Researcher: The target is a protein phosphatase from Desulfobacterales, possibly just one domain of it: MSTDIIKELRFGFIGDHPLAGMGEPWASKMETTHELLRSKGIGGILTLTEDDLYGPKHIDAGFLHFHEPVNDCEPPTQEGMDRALAFIGQCLDQGAKVAVHCFEGRGRTGTILTAWLAKKESLSAHEAILRIHELRWHTVLTPSQRQFLSTYLGDSH

The starting design is an 82-residue minibinder: QRLRGRDPYTLLPDDLAVFRMLARLTLRYVAHGFSAAEIRAMATRRLGRIAEDNLVEIDVDAFLADPLAVAARYRVRRPSDQ

Modelled complex:
């Protein structure tokens, strides 16, 4: 049976932006995943899982890579978000699109994507949360992740 | 690729690592009030792939009842386990 790797990874760009979310790649499908990511112009991978299982494989395959561990179902620290966004900026400055992933590609990934989108489009946290769900429906933010976004973005809108 | 004599509680290293991550995530989902259906769907998806890739059977119901205890029964597959 043929399996759609895009669907299995929950891979998706947020609109026309050079930033995508996905779940943790499968070990058995790593080469296929890397080929897909290259075909989409992805040159950077941001890993949010507590353990960095595949960072060396990503680096060996030629991707820029950064590991910012985030506890399952929780937000990053403010400093962790700053580092994550800085990595994304570095990749984009080099012309490389970025894939952000956690385990399921939903909550932790969604938190990073939402913060980035809010800054890029000058949205309040509330607006960005609504927008990110529209752009990538897989997103499921926990209450603590939503609260973090409000605090981090200084929800002044 | 015969399963006779293979220790059913050994996994390829990367799959064992994912298994242990899944066990921890399952407990976090429970602690954060995710529904039983959401948790089962996640476990079924990830454990199904691990079982297929390792030619073993994994009891999803047992895993959901005690994720850490079930995960602790598994070890890294050694060349001699072939």
């Amino acid at each position: 049976m043929s399996t759609d790797i895009i669907k299995e990874l929950r891979f998706g760009f947020i609109g026309d932006h050079p930033l995508a979310g996905m779940g943790e790649p499968w070990a058995s499908k790593m080469e296929t995943t890397h080929e897909l990511l290259r075909s989409k112009g992805i040159g950077g991978i941001l890993t949010l899982t507590e353990d960095d299982l595949y960072g060396p494989k990503h680096i060996d395959a030629g991707f820029l890579h950064f590991h910012e561990p985030v506890n399952d179902c929780e937000p990053p620290t403010q400093e962790g978000m700053d580092r994550a966004l800085a990595f994304i900026g570095q990749c984009l400055d080099q012309g490389a699109k970025v894939a952000v992933h956690c385990f399921e590609g939903r909550g932790r990934t969604g938190t990073i994507l939402t913060a980035w989108l809010a800054k890029k489009e000058s949205l309040s946290a509330h607006e960005a949360i609504l927008r990110i769900h529209e752009l990538r429906w897989h997103t499921v933010l926990t209450p603590s992740q939503r609260q973090f976004l409000s605090t981090y973005l200084g929800d002044s809108h | 690729q015969r399963l006779r004599g293979r220790d059913p509680y050994t996994l390829l290293p990367d799959d064992l690592a994912v298994f242990r991550m899944l066990a921890r995530l399952t407990l976090r989902y429970v602690a954060h009030g995710f529904s039983a259906a959401e948790i089962r769907a996640m476990a079924t998806r990830r454990l199904g792939r691990i079982a297929e890739d390792n030619l073993v059977e994994i009891d999803v119901d047992a895993f959901l009842a005690d994720p850490l205890a079930v995960a602790a029964r598994y070890r890294v597959r050694r060349p001699s386990d072939q």

Where does it sit?

Modeller: Two binder helices lie against a site made mostly of loops, where the target's aromatic Trp26 and Phe103 sit among acidic residues. All structures and binding effects here are computed rather than measured, and may be mistaken.

Researcher: Are the binder replacements Arg24Leu and Arg49Asn bad news for binding?

Modeller: Yes, very bad news in the prediction. They remove salt bridges from the first helix to target Asp51 and from the second to target Glu8. The variant has no reliable placement, and neither replacement can be singled out.

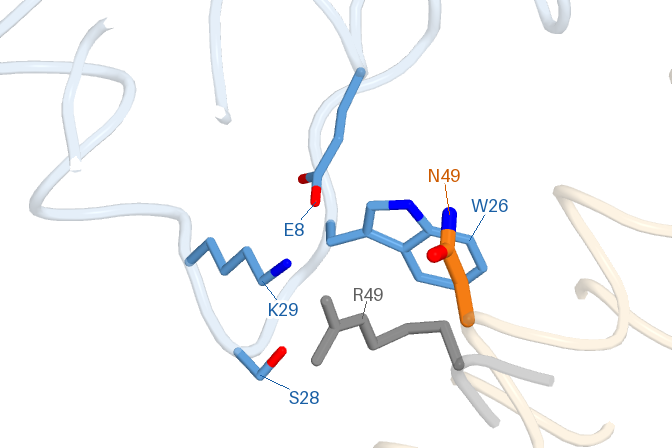
Arg49Asn near target Glu8, Trp26 and Lys29, with the old side chain gray, the new orange and target residues blue. The close-ups each come from a single predicted structure, whose polar contacts are dashed; some don't hold up in repeat predictions, and the text doesn't count them.

Researcher: Asp14Glu with Arg45His would impair recognition of the target. True?

Modeller: Not true; predicted recognition stays steady. Glu14 still touches target Tyr54 but loses Ala27 and the Lys57 salt bridge. His45 only rests against target Glu8, giving up a Glu104 bridge but also escaping repulsion from Arg10, which may compensate. Neither is kept.

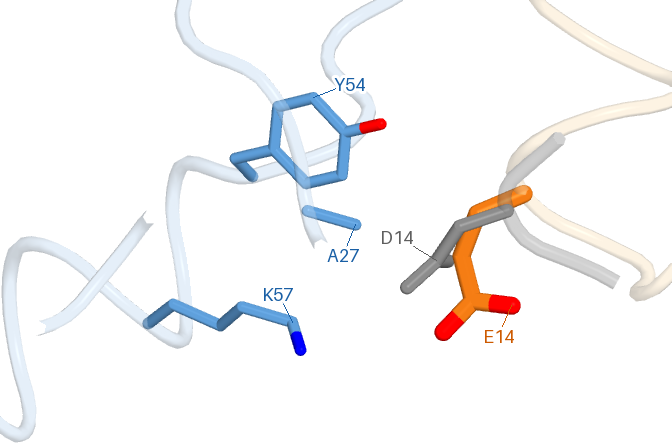
Asp14Glu beside target Ala27, Tyr54 and Lys57.

Researcher: Do Arg24Met and Arg45Ile leave the target bound more firmly?

Modeller: No, far less firmly, as modelled, with no dependable pose. Neither hydrophobic side chain can reproduce the arginines' salt bridges to target Asp51 and Glu104, a plausible cause.

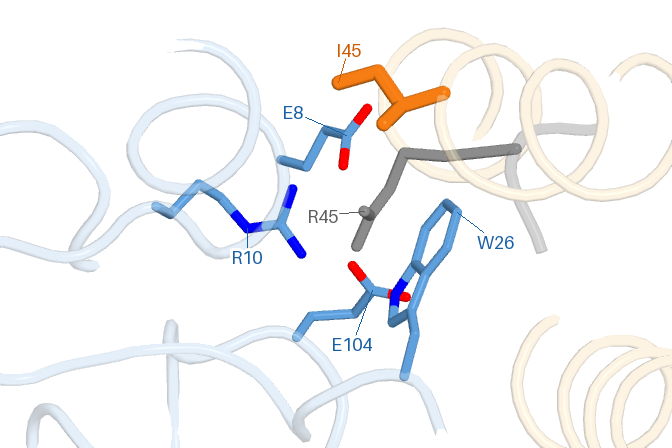
Arg45Ile near target Glu8, Arg10, Trp26 and Glu104.

Researcher: Is Leu22Ile with Arg46Lys bad news?

Modeller: Yes, predicted binding is far worse, and the placement becomes uncertain. Binder Leu22 lies against target Phe103, while Arg46 touches Trp26 and Phe103, bridges to Glu104 and hydrogen-bonds to the Glu24 and Phe103 backbones. Even conservative replacements may disturb that geometry.

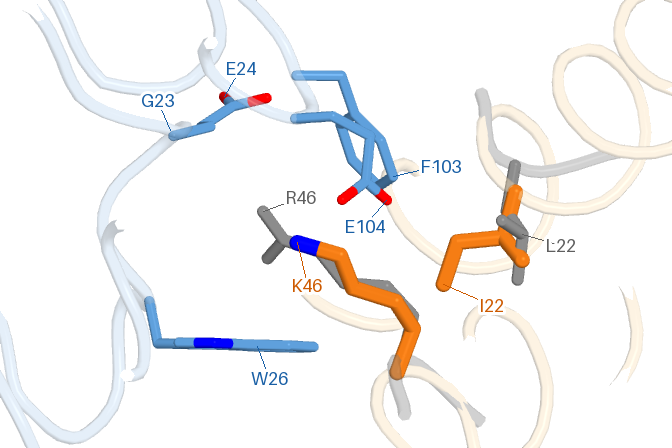
Leu22Ile and Arg46Lys with target Glu24, Trp26, Phe103 and Glu104.

Researcher: Met21Arg with Leu25Gln would impair recognition. True?

Modeller: Not true; recognition is predicted to improve. On the first helix, Arg21 keeps methionine's contacts with target Thr49 and Phe103, loses Leu53, and adds salt bridges to Glu24 and Asp51. Gln25 retains leucine's packing against target Asp72 and Phe103 and hydrogen-bonds to Asp72. Polar tips seem to suit these acidic surroundings, and both replacements carry forward.

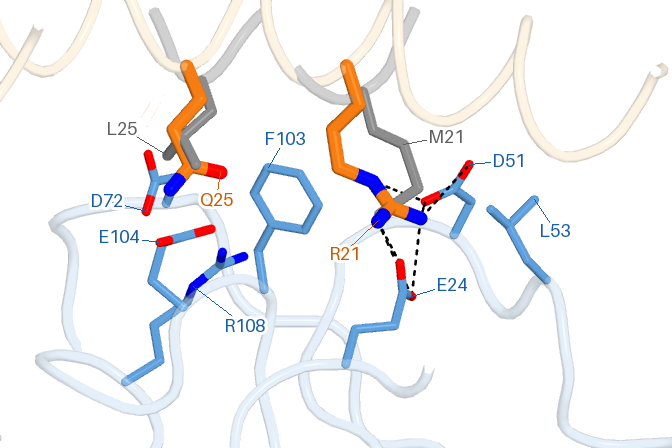
Met21Arg and Leu25Gln among target Glu24, Asp51, Asp72 and Phe103.

Researcher: Do Tyr29Arg and His32Glu hold the target more firmly than the best design so far?

Modeller: Yes, more firmly in the model. Position 29 trades contact with target Cys73 for a salt bridge to Asp72, while position 32 still touches Cys73. Binder Arg28 also switches its bridge from target Glu50 to Glu74. Better charge pairing may explain the gain, and both are kept.

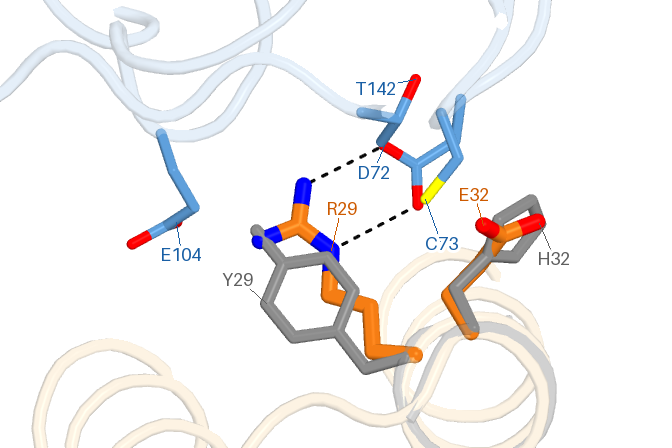
Tyr29Arg and His32Glu near target Asp72, Cys73 and Glu104.

Researcher: Is Met42Phe bad news for binding?

Modeller: Yes, the predicted loss is large. Met42, on the second helix, rests against target Glu104. A rigid ring may not fit where flexible methionine does, though there is no trustworthy pose to confirm it.

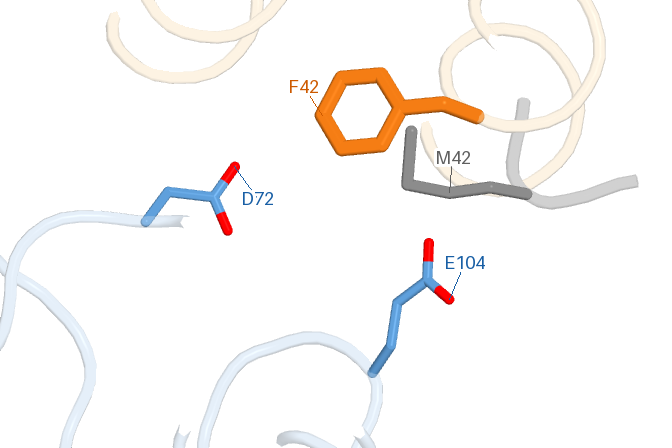
Met42Phe beside target Asp72 and Glu104.

Researcher: Arg46His would impair recognition. True?

Modeller: Not true; computed recognition improves. Histidine gives up arginine's backbone hydrogen bonds but stays against target Trp26 and Phe103, and swaps the Glu104 salt bridge for packing and a hydrogen bond. A compact polar ring may fit better here. This becomes the best design so far.

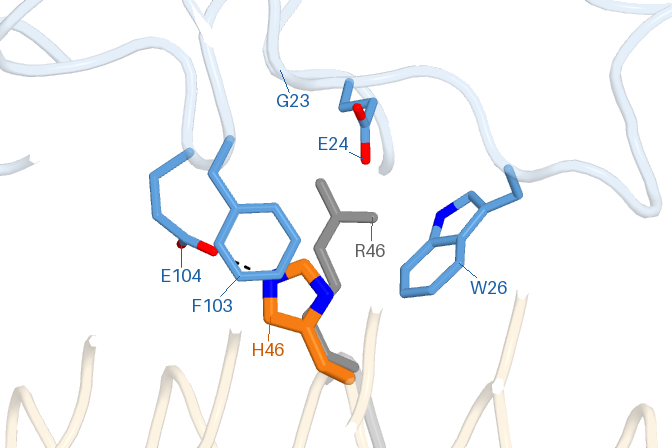
Arg46His among target Glu24, Trp26, Phe103 and Glu104.

Researcher: Do Arg45Ile and His46Phe leave the target bound more firmly?

Modeller: No, less firmly, by prediction. Phe46 keeps histidine's packing but cannot hydrogen-bond to target Glu104, and Ile45 loses arginine's links to Glu104 and the Glu8 backbone. New contacts elsewhere with target Trp26 and Glu104 apparently fail to compensate.

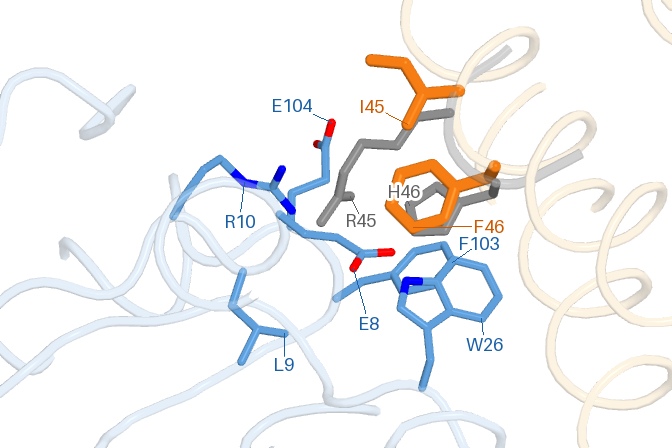
Arg45Ile and His46Phe near target Glu8, Trp26, Phe103 and Glu104.

Researcher: Is Asp14Asn with Arg21His bad news?

Modeller: Yes, very bad news for expected binding. Asn14 still touches target Tyr54, and His21 target Phe103, but the salt bridges to Lys57, Glu24 and Asp51 disappear. Losing that charge pairing is the likely cost.

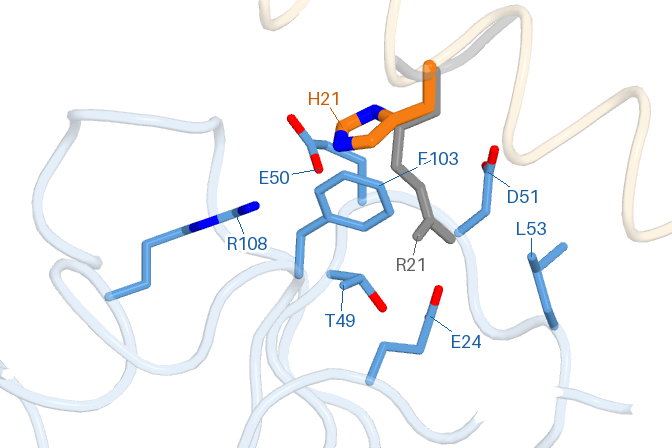
Arg21His among target Glu24, Thr49, Asp51 and Phe103.

Researcher: Asp7Asn would impair recognition. True?

Modeller: Not true; modelled recognition is about the same. This binder loop position makes no lasting target contact with either side chain. Asp7 stays.

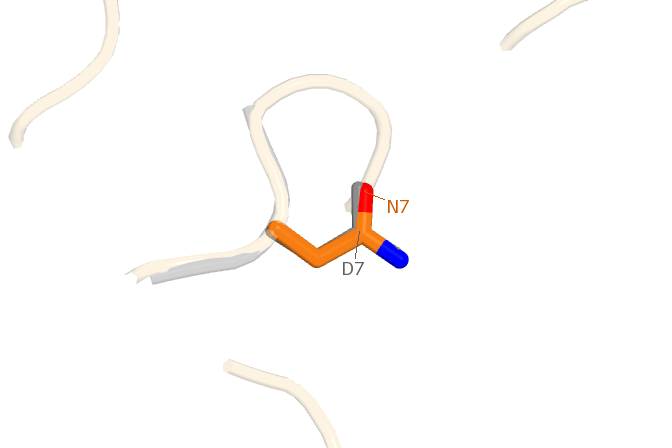
Asp7Asn, with no target residue close enough to draw.

Researcher: Do Gln25Phe and Asp53Ser give a firmer hold?

Modeller: No, a weaker one is predicted. Phe25 adds target Glu50 to glutamine's contacts, and Ser53 preserves the hydrogen bond to target Ser28. Binder Arg21 leaves target Phe103 while gaining other contacts, so no clear explanation emerges.

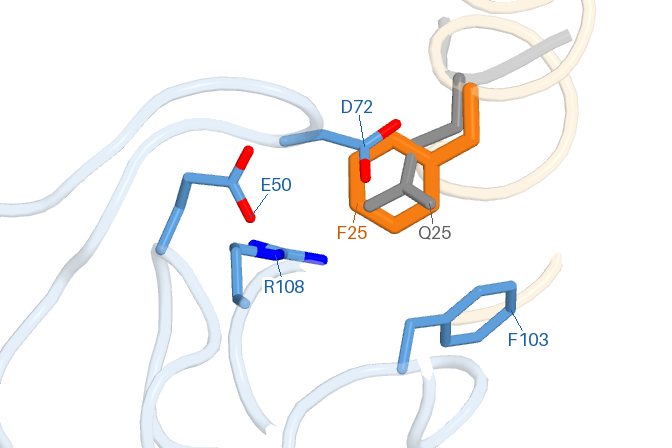
Gln25Phe near target Glu50, Asp72 and Phe103.

Researcher: Is Arg28Met with His46Leu bad news?

Modeller: Yes, computed binding falls sharply, and the binder cannot be placed with confidence. Methionine cannot replace Arg28's salt bridge to target Glu74, nor leucine His46's hydrogen bond to target Glu104.

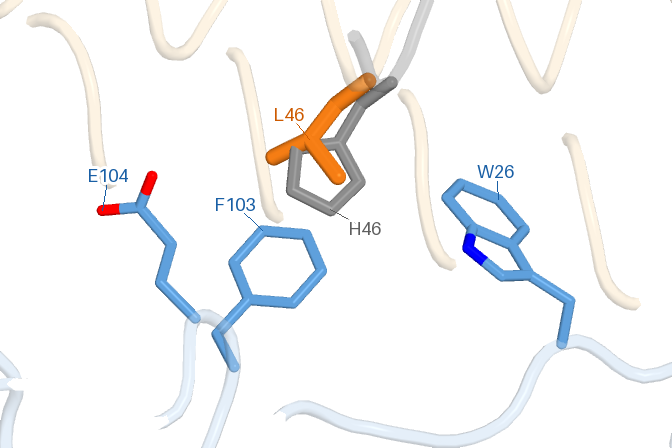
His46Leu beside target Trp26, Phe103 and Glu104.

Researcher: Asp14Phe with Arg45Ile would impair recognition. True?

Modeller: True, predicted recognition is greatly impaired. Phe14 spreads across target Ala27, Leu53, Tyr54 and Lys57 but loses the salt bridge. Ile45 only grazes target Trp26, and binder positions 45 and 46 both lose their polar links to Glu104. Extra packing seems a poor substitute.

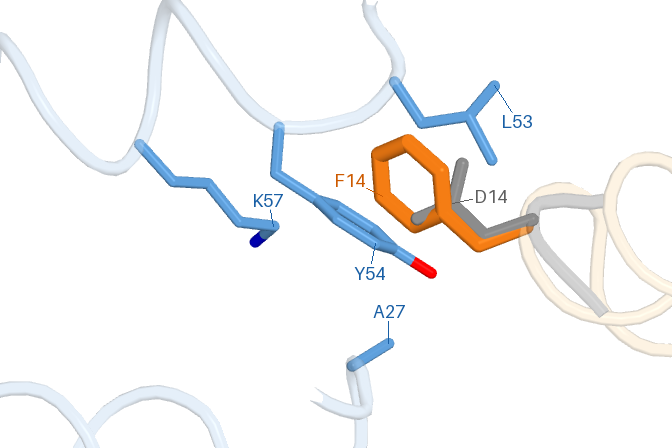
Asp14Phe among target Ala27, Leu53, Tyr54 and Lys57.

Researcher: Does His46Leu alone leave the target bound more firmly?

Modeller: No, less firmly in the model. Leucine keeps target Trp26 and Phe103 but loses Glu104, suggesting that histidine's polar contact matters. The drop is smaller than with Arg28Met included, so binder Arg28 probably contributes too.

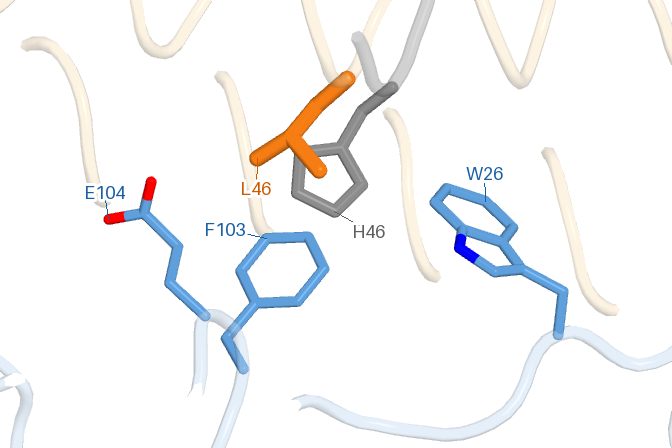
His46Leu with target Trp26, Phe103 and Glu104.

Researcher: Is Leu22Pro bad news?

Modeller: Yes, expected binding is much worse, with no convincing pose. Proline removes the leucine that meets target Phe103 and probably distorts the first helix.

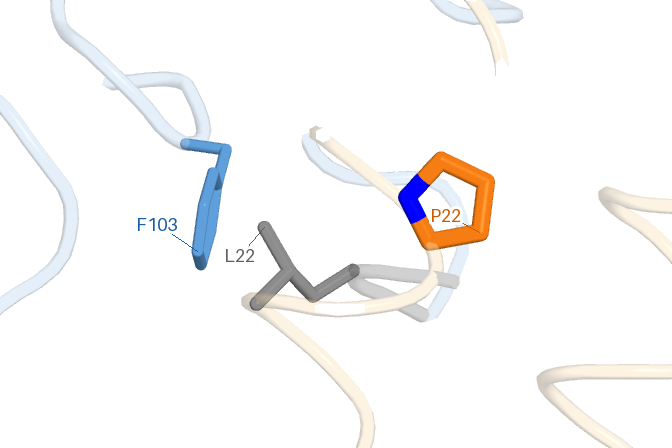
Leu22Pro beside target Phe103.

Researcher: Arg49Gln would impair recognition. True?

Modeller: Not true; predicted recognition holds steady. Glutamine stays against target Trp26 and loses the Glu8 salt bridge, but turns a like-charge encounter with Lys29 into a hydrogen bond. These effects may cancel, and Arg49 stays.

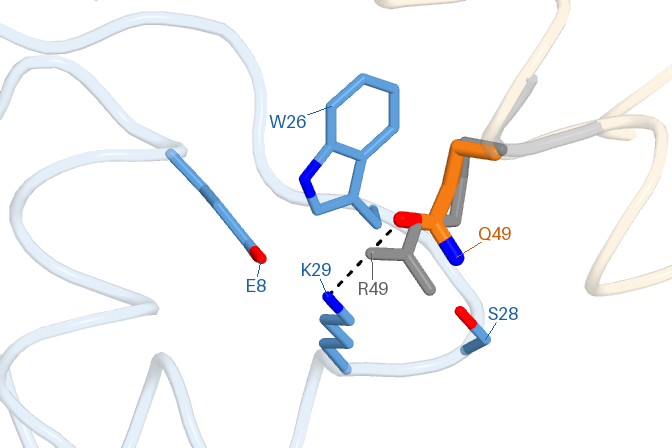
Arg49Gln near target Glu8, Trp26 and Lys29.

Researcher: Which design is best overall?

Modeller: The one carrying Met21Arg, Leu25Gln, Tyr29Arg, His32Glu and Arg46His, predicted to bind far better than the start, with a confidently modelled interface: QRLRGRDPYTLLPDDLAVFRRLARQTLRRVAEGFSAAEIRAMATRHLGRIAEDNLVEIDVDAFLADPLAVAARYRVRRPSDQ

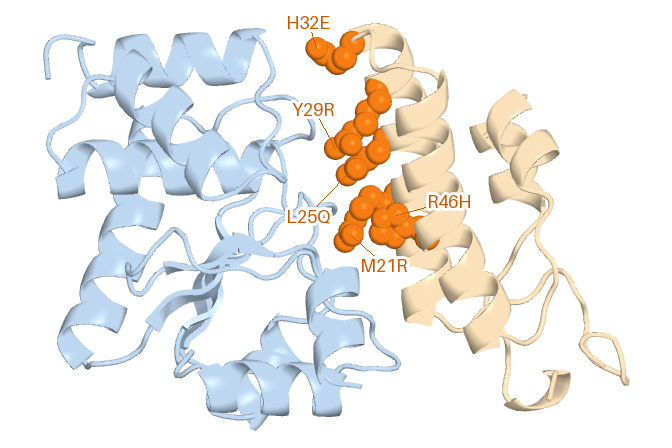
The final complex, with the target pale blue, the binder pale orange and side chains that differ from the start as orange spheres.

Researcher: What does this target want from a binder?

Modeller: The predictions favor positive charge facing its acidic loops: binder Arg21 toward target Glu24 and Asp51, Arg28 toward Glu74, and Arg29 toward Asp72, accompanied by polar Gln25 and Glu32. Several of these arrive in pairs, so individual credit is uncertain. Hydrophobic binder Val18 and Leu22 cover target Phe103, while acidic Asp14 meets target Lys57.

On the second helix, they favor flexible Met42 and a polar ring at 46 that touches target Trp26 and Phe103 while hydrogen-bonding to Glu104. Binder positions 7 and 49 tolerate the amides tried. They disfavor proline at 22, phenylalanine at 42, leucine at 46, and combinations that exchange salt-bridging residues for hydrophobic ones.